User: What is the target, and where does the binder sit on it?

Target: MTSPNNFDNRLEARAELSVSAAVDQRFSARAFLETPVDPALLREILQQAGRAPSGGNVQPWNVIAVAGAPLADLKTRMAARVLKPDPQDLPGYAIYPPHLWEPHRSARFEIGEQLYGALGIARDNKPGRMQQFARNFAAFGAPLLLFVYIDKRMGPPQWSDVGMWLQTLMLLLKARGLDSCAQEAWSLFPHSVAQTTQPDDDWLLFCGVSIGYADPRAPENQFRSARLPLAQWARFVGC

Starting binder: NQEIENRLIELIFLLYEIAMTGFDDAEKIKEAKKIFKEIVKMAKKQDVSEDIKNVFQKSYNMLSLLIEEENNR

This is the structural model for those sequences.
């Protein structure tokens, strides 16, 4: 809790963006500078992210932050594991249904091609695409990773609550001049991650969140994902 | 060796796609098995590095575990 005598310090430390500006400016950064994240700033942001709503105030999110030497060790482990999977790395949930349908299938395909296009990685360059996939597990160069866990006994409403918390976090990060990328791909490697995070036994790994300062010159940071037109997902009855 | 490496990378990527979709994608599982058989045939014709053999064995073990996980659901 900041004191009243630091009346401008909290505003400077918290945010320079409106909610609308943070929504408009937030993106999934895919290249980060090495600049460390201030641990005090991280704790402030996490405390504020705890204001996210949840059904019955259950607050089903669990978070383990990793930086420094433990993060470097994890990145080294993952560099070895992506092409040599550990048999104990069994995903705890399906990221996608087996057969996406329209408009979701095209949306997923198009964002992938937009990323590879920005990087100059042709569709038939399978090694290049694998190398880009592997960058997820280098945290895209980020100096900080948050791992987001949910108790495996939780159901769909609690998963939705974690999503609200995650978006709240990402907006707060952006408002404080930080960038992020939420990465469900980490859920493919729960055992490899657990060798660093040592989560409670009942905790299911949902995702990792790379956090840092986006490299403004990286081409993979220059595009913004498209959104479906309002008419495709919203209908109005009496309004 | 480059052809084998490329096909092995394709297999690994496909195995991750299968894992992402909860092992319910019979078409991708069938394609993974096909690629695996192709790699076996190519490896019989060539002297492959120990690194390639190790990655291949890990991919086979992962494919087998994915099939077992599907059957136990």
């Amino acid at each position: 809790m900041t004191s009243p005598n630091n009346f401008d310090n909290r505003l400077e430390a918290r945010a320079e963006l409106s909610v609308s500006a943070a929504v408009d400016q937030r993106f999934s950064a895919r290249a980060f500078l090495e600049t460390p994240v201030d641990p005090a700033l991280l704790r402030e942001i996490l405390q504020q992210a705890g204001r996210a709503p949840s059904g019955g105030n259950v607050q089903p999110w669990n978070v383990i932050a990793v930086a420094g030497a433990p993060l470097a060790d994890l990145k080294t482990r993952m560099a070895a594991r992506v092409l040599k999977p550990d048999p104990q790395d069994l995903p705890g949930y399906a990221i996608y249904p087996p057969h996406l349908w329209e408009p979701h299938r095209s949306a997923r395909f198009e964002i992938g091609e937009q990323l590879y296009g920005a990087l100059g990685i042709a569709r038939d360059n399978k090694p290049g695409r694998m190398q880009q996939f592997a960058r997820n597990f280098a945290a895209f160069g980020a100096p900080l990773l948050l791992f987001v866990y949910i108790d495996k006994r939780m159901g769909p409403p609690q998963w939705s609550d974690v999503g609200m918390w995650l978006q709240t976090l990402m907006l707060l990060l952006k408002a404080r001049g930080l960038d992020s990328c939420a990465q469900e791909a980490w859920s493919l490697f729960p055992h490899s991650v657990a060798q660093t995070t040592q989560p409670d036994d009942d905790w299911l790994l949902f995702c990792g969140v790379s956090i840092g300062y986006a490299d403004p010159r990286a081409p993979e940071n220059q595009f913004r994902s498209a959104r479906l037109p309002l008419a495709q997902w919203a209908r109005f009855v009496g309004c | 060796n480059q052809e084998i490496e490329n096909r092995l990378i394709e297999l690994i990527f496909l195995l991750y796609e299968i894992a992402m979709t909860g092992f319910d994608d019979a078409e991708k599982i069938k394609e993974a098995k096909k690629i695996f058989k192709e790699i076996v045939k190519m490896a019989k014709k060539q002297d492959v590095s120990e690194d390639i053999k190790n990655v291949f064995q890990k991919s086979y073990n992962m494919l087998s575990l994915l099939i077992e996980e599907e059957n136990n659901r």

Expert: The target is a bacterial nitroreductase. The site combines a long, proline-rich loop with neighboring helices, and the binder is a helical miniprotein of 73 residues. All structures and mutation effects here are computed predictions, not measurements. Each round mutates the best design so far, called the template.

User: Round 1 combines E10W, Y16Q, M20L and K58N. Which binds more strongly, variant or template?

Expert: The template is predicted to be far stronger. Its Tyr16 hydrogen-bonds to the backbone of target Val82, and both Tyr16 and Met20 lie against target Phe133 and Leu188. Its Glu10 and Lys58 touch target Lys126 and Lys84. The variant cannot be placed reliably, and no single mutation can be blamed.

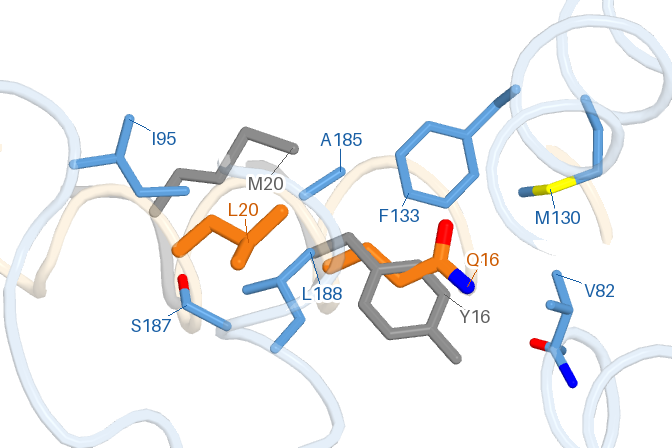
M20L and Y16Q are overlaid on the template's pose near target Val82, Ile95, Phe133 and Leu188, with old side chains gray, new ones orange and target residues blue. Throughout, dashed lines are the polar contacts of just the one model drawn; a bond that most other predictions lack is treated as absent in the text.

User: What does M20V do to target engagement in round 2?

Expert: Predicted engagement weakens, and the binding position becomes uncertain. Binder Met20 nestles among target Ile95, Tyr96, Phe133 and Leu188, making backbone hydrogen bonds with the first two. Short, branched valine may lack the reach, and it suits a helix less well.

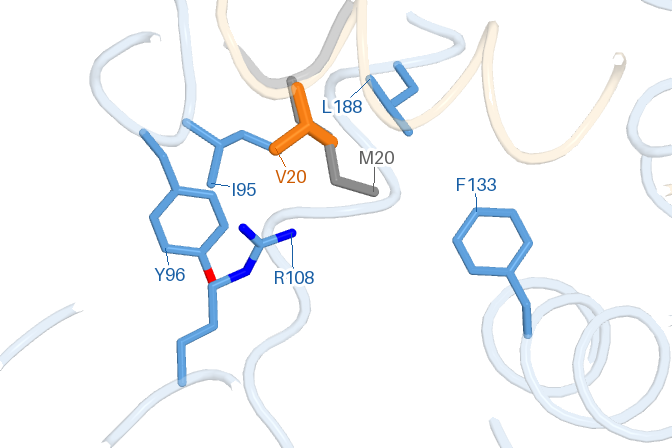
M20V is shown with target Ile95, Tyr96, Phe133 and Leu188.

User: Does L65Y in round 3 make the binder less sticky?

Expert: No, it is predicted to be about equally sticky, so the template stays. In the binder's third helix, Leu65 touches target Pro87, whereas tyrosine meets target Leu90, apparently an even trade.

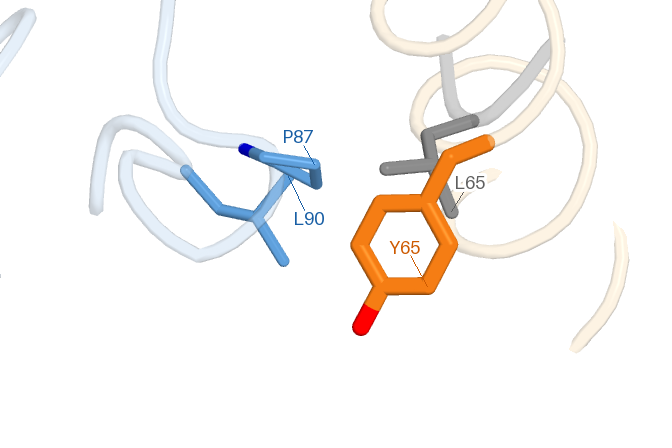
L65Y is shown with target Pro87 and Leu90.

User: How does K58Y rank against the template in round 4?

Expert: The variant is predicted to bind far more strongly and becomes the template. Binder Lys58, in the third helix, rests against target Lys84, while tyrosine lies along target Pro85, Asp86 and Pro87. Aromatic rings pack well on prolines, and removing a positive charge beside a lysine may also help. The binder shifts, bringing its Phe13 onto target Val82 and Leu83 and drawing its Ile9 away from target Pro127 and Met130.

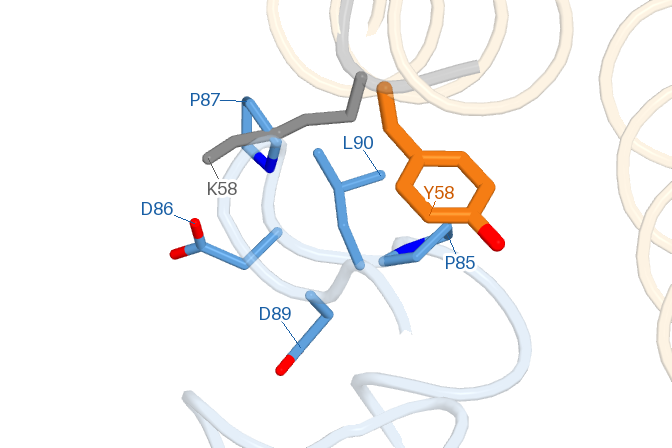
K58Y is shown by target Pro85, Asp86 and Pro87, with the old binder overlaid on the new pose.

User: What happens to engagement with D51L, Y58S, M62Y and R73L in round 5?

Expert: It is predicted to fall sharply. Binder Leu51 loses the salt bridge to target Lys84, and binder Leu73 leaves target Pro98. In a shifted pose, binder Ser58 hydrogen-bonds to the backbone of target Pro85 but offers no ring, while position 62 moves from target Leu90 and Pro91 to Pro85 and Asp86. Their separate costs are unknown.

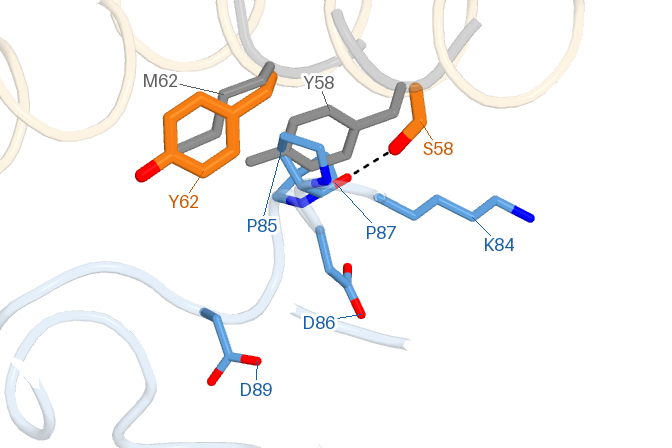
Y58S and M62Y are shown by target Lys84 through Pro87, with the old binder overlaid on the new pose.

User: Is the binder less sticky with Y16L, L65Q, E70Q and R73F in round 6?

Expert: Yes, the prediction is less sticky. Binder Leu16 still touches target Phe133 and Phe189 but loses the hydrogen bond to Val82. That may outweigh binder Gln65 bonding to the backbone of target Pro91, and binder Gln70 and Phe73 resting on target Pro98, though no mutation is isolated.

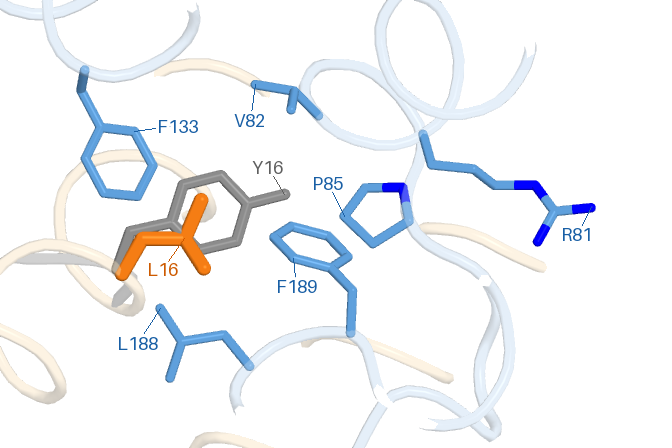
Y16L is shown with target Val82, Phe133, Leu188 and Phe189.

User: Round 7 tries F13N. Which is stronger?

Expert: The template, by a wide predicted margin. Its Phe13, in the first helix, covers a hydrophobic patch of target Val82, Leu83, Met130 and Phe133. Small, polar asparagine probably cannot replace that surface, and the variant has no dependable placement.

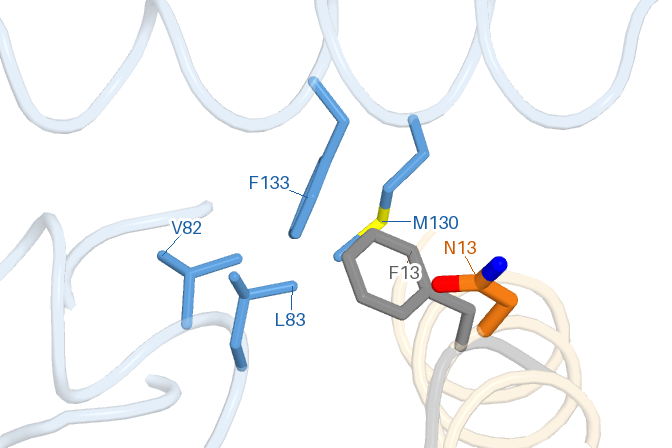
F13N is shown with target Val82, Leu83, Met130 and Phe133.

User: How does D51L alone affect engagement in round 8?

Expert: Much weaker engagement is expected. Binder Asp51, in the third helix, pairs with target Lys84, whereas uncharged leucine finds no lasting partner. Binder Val55 and Arg73 also lose hold of target Pro85 and Pro98. A polar side chain probably suits this spot better than a greasy one.

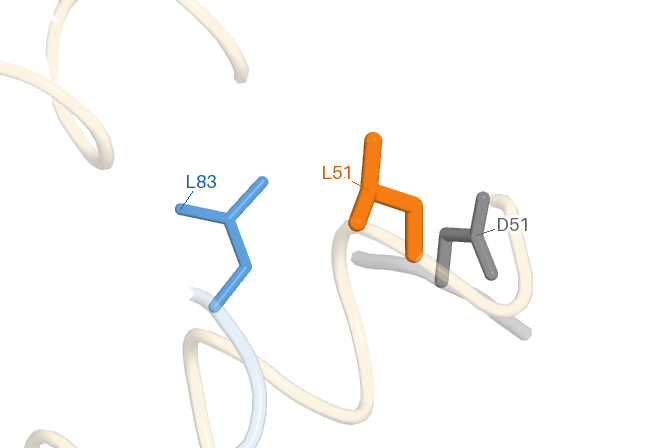
D51L is shown near target Leu83, with the old binder overlaid on the new pose.

User: Do I9Y, F13Y, F23E and M62E reduce stickiness in round 9?

Expert: Yes, predicted stickiness drops steeply. Binder Phe23 contacts target Pro98 and His99, and binder Met62 contacts target Leu90 and Pro91, so glutamates may bring charge to largely nonpolar surfaces. Binder Ile9 only grazes target Met130, while F13Y adds a hydroxyl at the hydrophobic patch. With no trustworthy pose, the cause stays open.

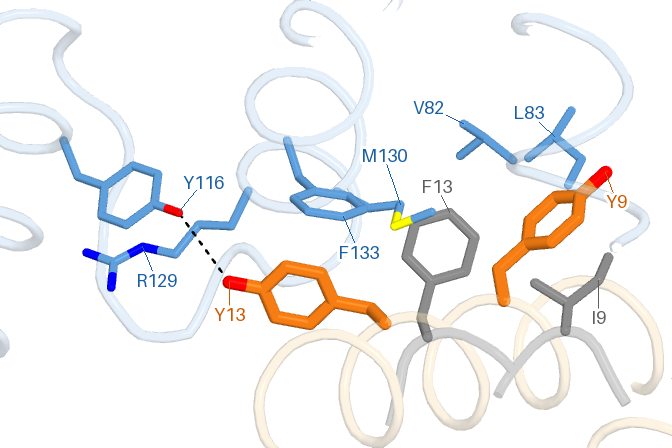
F13Y and I9Y are shown with target Val82, Leu83, Met130 and Phe133.

User: In round 10, does E70Y or the template bind more strongly?

Expert: Neither; the predictions look equivalent, and the template stays. Binder Glu70, late in the third helix, brushes target His99. Tyrosine lies against that histidine, but binder Phe23 loses its backbone hydrogen bond to it, perhaps cancelling any gain.

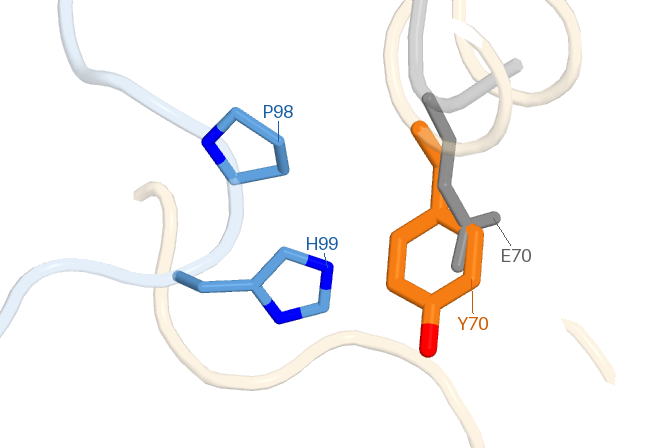
E70Y is shown with target Pro98 and His99.

User: What do I9M, F13L, D51N and E69Y mean for engagement in round 11?

Expert: Little change is predicted, so none is kept. Binder Leu13 retains only target Met130, and binder Asn51 loses the salt bridge. Meanwhile binder Met9 reaches target Leu83, and binder Tyr69 meets target Tyr93 and Ala94 and hydrogen-bonds to the Pro91 backbone. Gains may offset losses, or polar asparagine may be easier to accommodate at 51 than leucine.

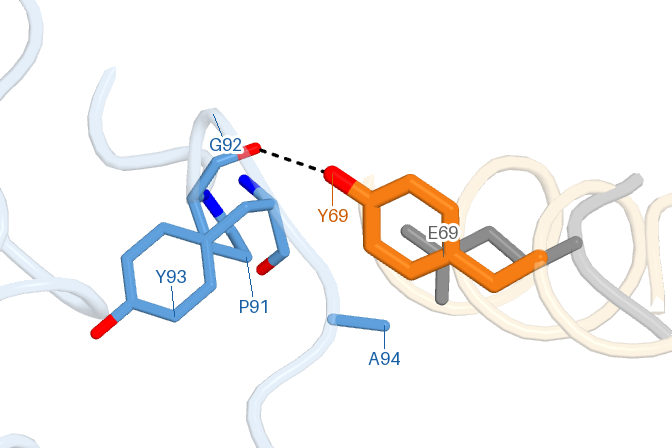
E69Y is shown with target Pro91, Gly92, Tyr93 and Ala94.

User: Round 12 brings F13L, A19Q, D51M and R73A. Is that less sticky?

Expert: Yes, far less in the prediction, with no clear binding position. The mutations alter side chains that touch the target's hydrophobic patch, Leu188, Lys84 and Pro98, respectively. A nonpolar residue at 51 echoes round 8, but any of the four could contribute.

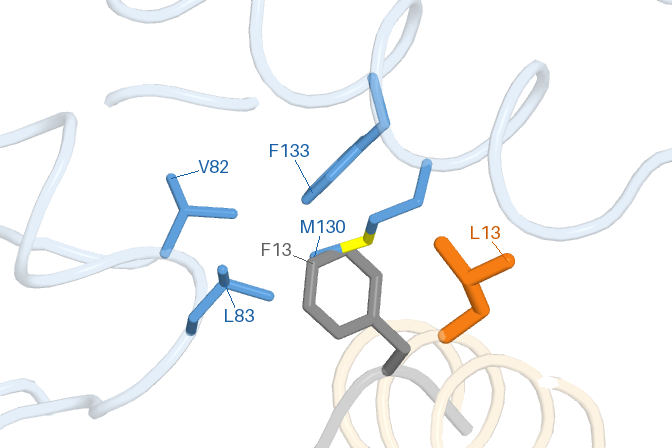
F13L is shown with target Val82, Leu83, Met130 and Phe133.

User: Where does F13W rank in round 13?

Expert: Its predicted binding is about level with the template's, so binder Phe13 stays. Tryptophan keeps target Val82, Met130 and Phe133 while giving up Leu83, suggesting that the patch accepts another large, mostly nonpolar ring.

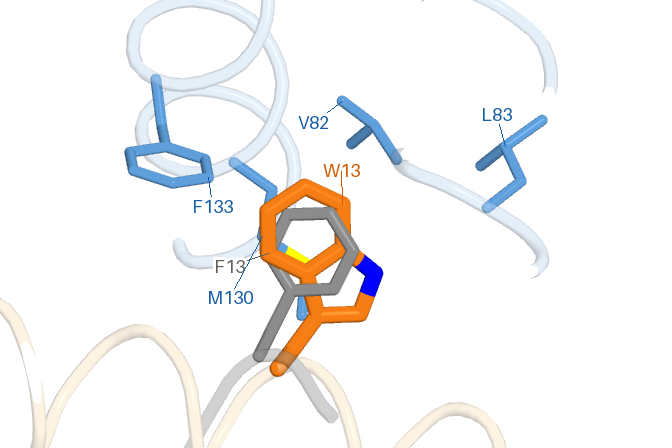
F13W is shown with target Val82, Leu83, Met130 and Phe133.

User: How does engagement respond to I12L, F13Y, Y16F and D24E in round 14?

Expert: It is computed to be much weaker, although each swap looks conservative. Binder Leu12 keeps target Pro85, but binder Tyr13 holds only Met130 of the target's patch. Binder Phe16 lacks the hydroxyl to bond with target Val82, and binder Glu24 keeps a salt bridge to target Arg108 while losing Arg105. These losses may add up.

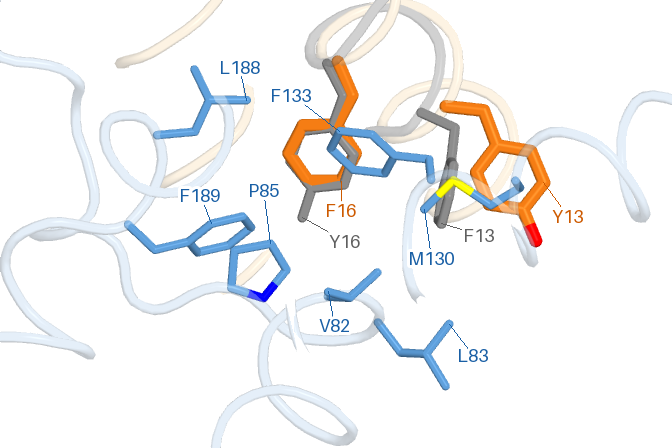
Y16F and F13Y are shown with target Val82, Met130, Phe133 and Phe189.

User: Does E69W cost any stickiness in round 15?

Expert: No, the variant is predicted to be stickier and becomes the template. Binder Glu69, in the third helix, hardly reaches target Ala94, whereas tryptophan spreads over target Pro91, Tyr93 and Ala94. Its broad ring plausibly buries more of the loop. Binder Gly22 also gains a backbone hydrogen bond with target His99.

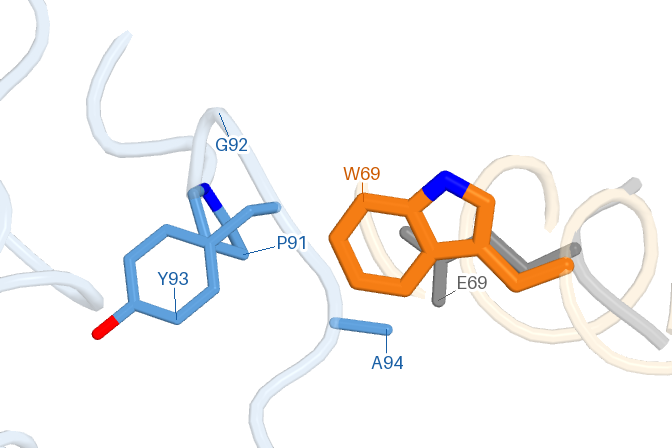
E69W is shown with target Pro91, Gly92, Tyr93 and Ala94.

User: Round 16 combines D25T, N54Q, V55M and R73S. Which binds more strongly?

Expert: The variant appears stronger in the prediction, and all four mutations carry forward. Binder Asp25, in the second helix, has no stable partner, while threonine touches target Pro98 and hydrogen-bonds to His99. Binder Gln54, Met55 and Ser73 retain target Pro87, Lys84 and Pro98, respectively, though position 55 releases target Pro85. Binder Glu5 gains a salt bridge to target Lys84, and backbone hydrogen bonds rearrange around binder Gly22. No one mutation can take the credit.

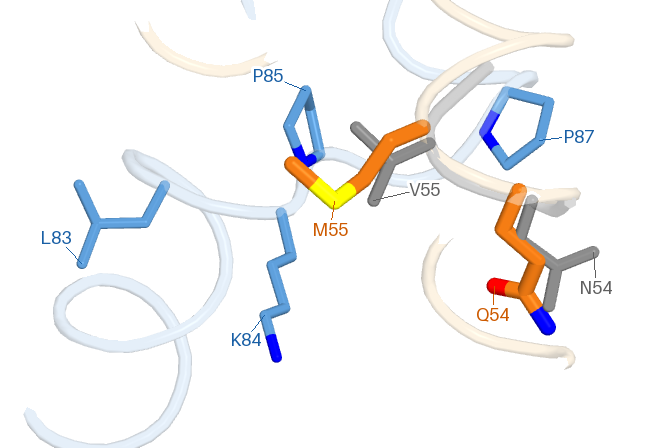
V55M and N54Q are shown with target Leu83, Lys84, Pro85 and Pro87.

User: Which design ranks highest overall?

Expert: The round 16 variant, predicted to bind far more strongly than the start, with a confidently modelled interface. It carries D25T, N54Q, V55M, K58Y, E69W and R73S.

Its sequence is: NQEIENRLIELIFLLYEIAMTGFDTAEKIKEAKKIFKEIVKMAKKQDVSEDIKQMFQYSYNMLSLLIEWENNS

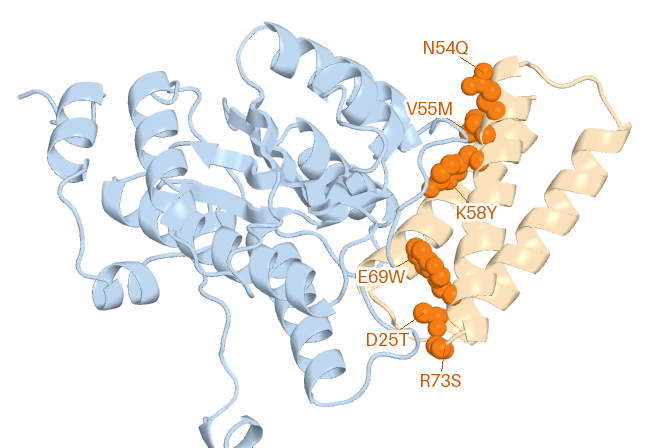
The whole final complex is shown with the target pale blue, the binder pale orange and side chains that differ from the start as orange spheres.

User: What does this target want from a binder?

Expert: The predictions favor aromatic rings along the target's proline-rich loop: binder Tyr58 against target Pro85 through Pro87, and binder Trp69 against target Pro91, Tyr93 and Ala94. Placement matters, since tyrosine at binder position 65 or 70 brings no clear gain.

On the binder's first helix, they favor phenylalanine or tryptophan at 13 for the hydrophobic patch and the long methionine at 20. Binder Tyr16, bonded to target Val82, also looks preferable, though that evidence comes only from combined mutations. Around this core, the best design pairs binder Asp51 with target Lys84, binder Asp24 with target Arg105, and binder Thr25 with target His99.

The predictions argue against asparagine at binder position 13, valine at 20 and a greasy side chain at 51, and they warn that several conservative swaps together can be costly.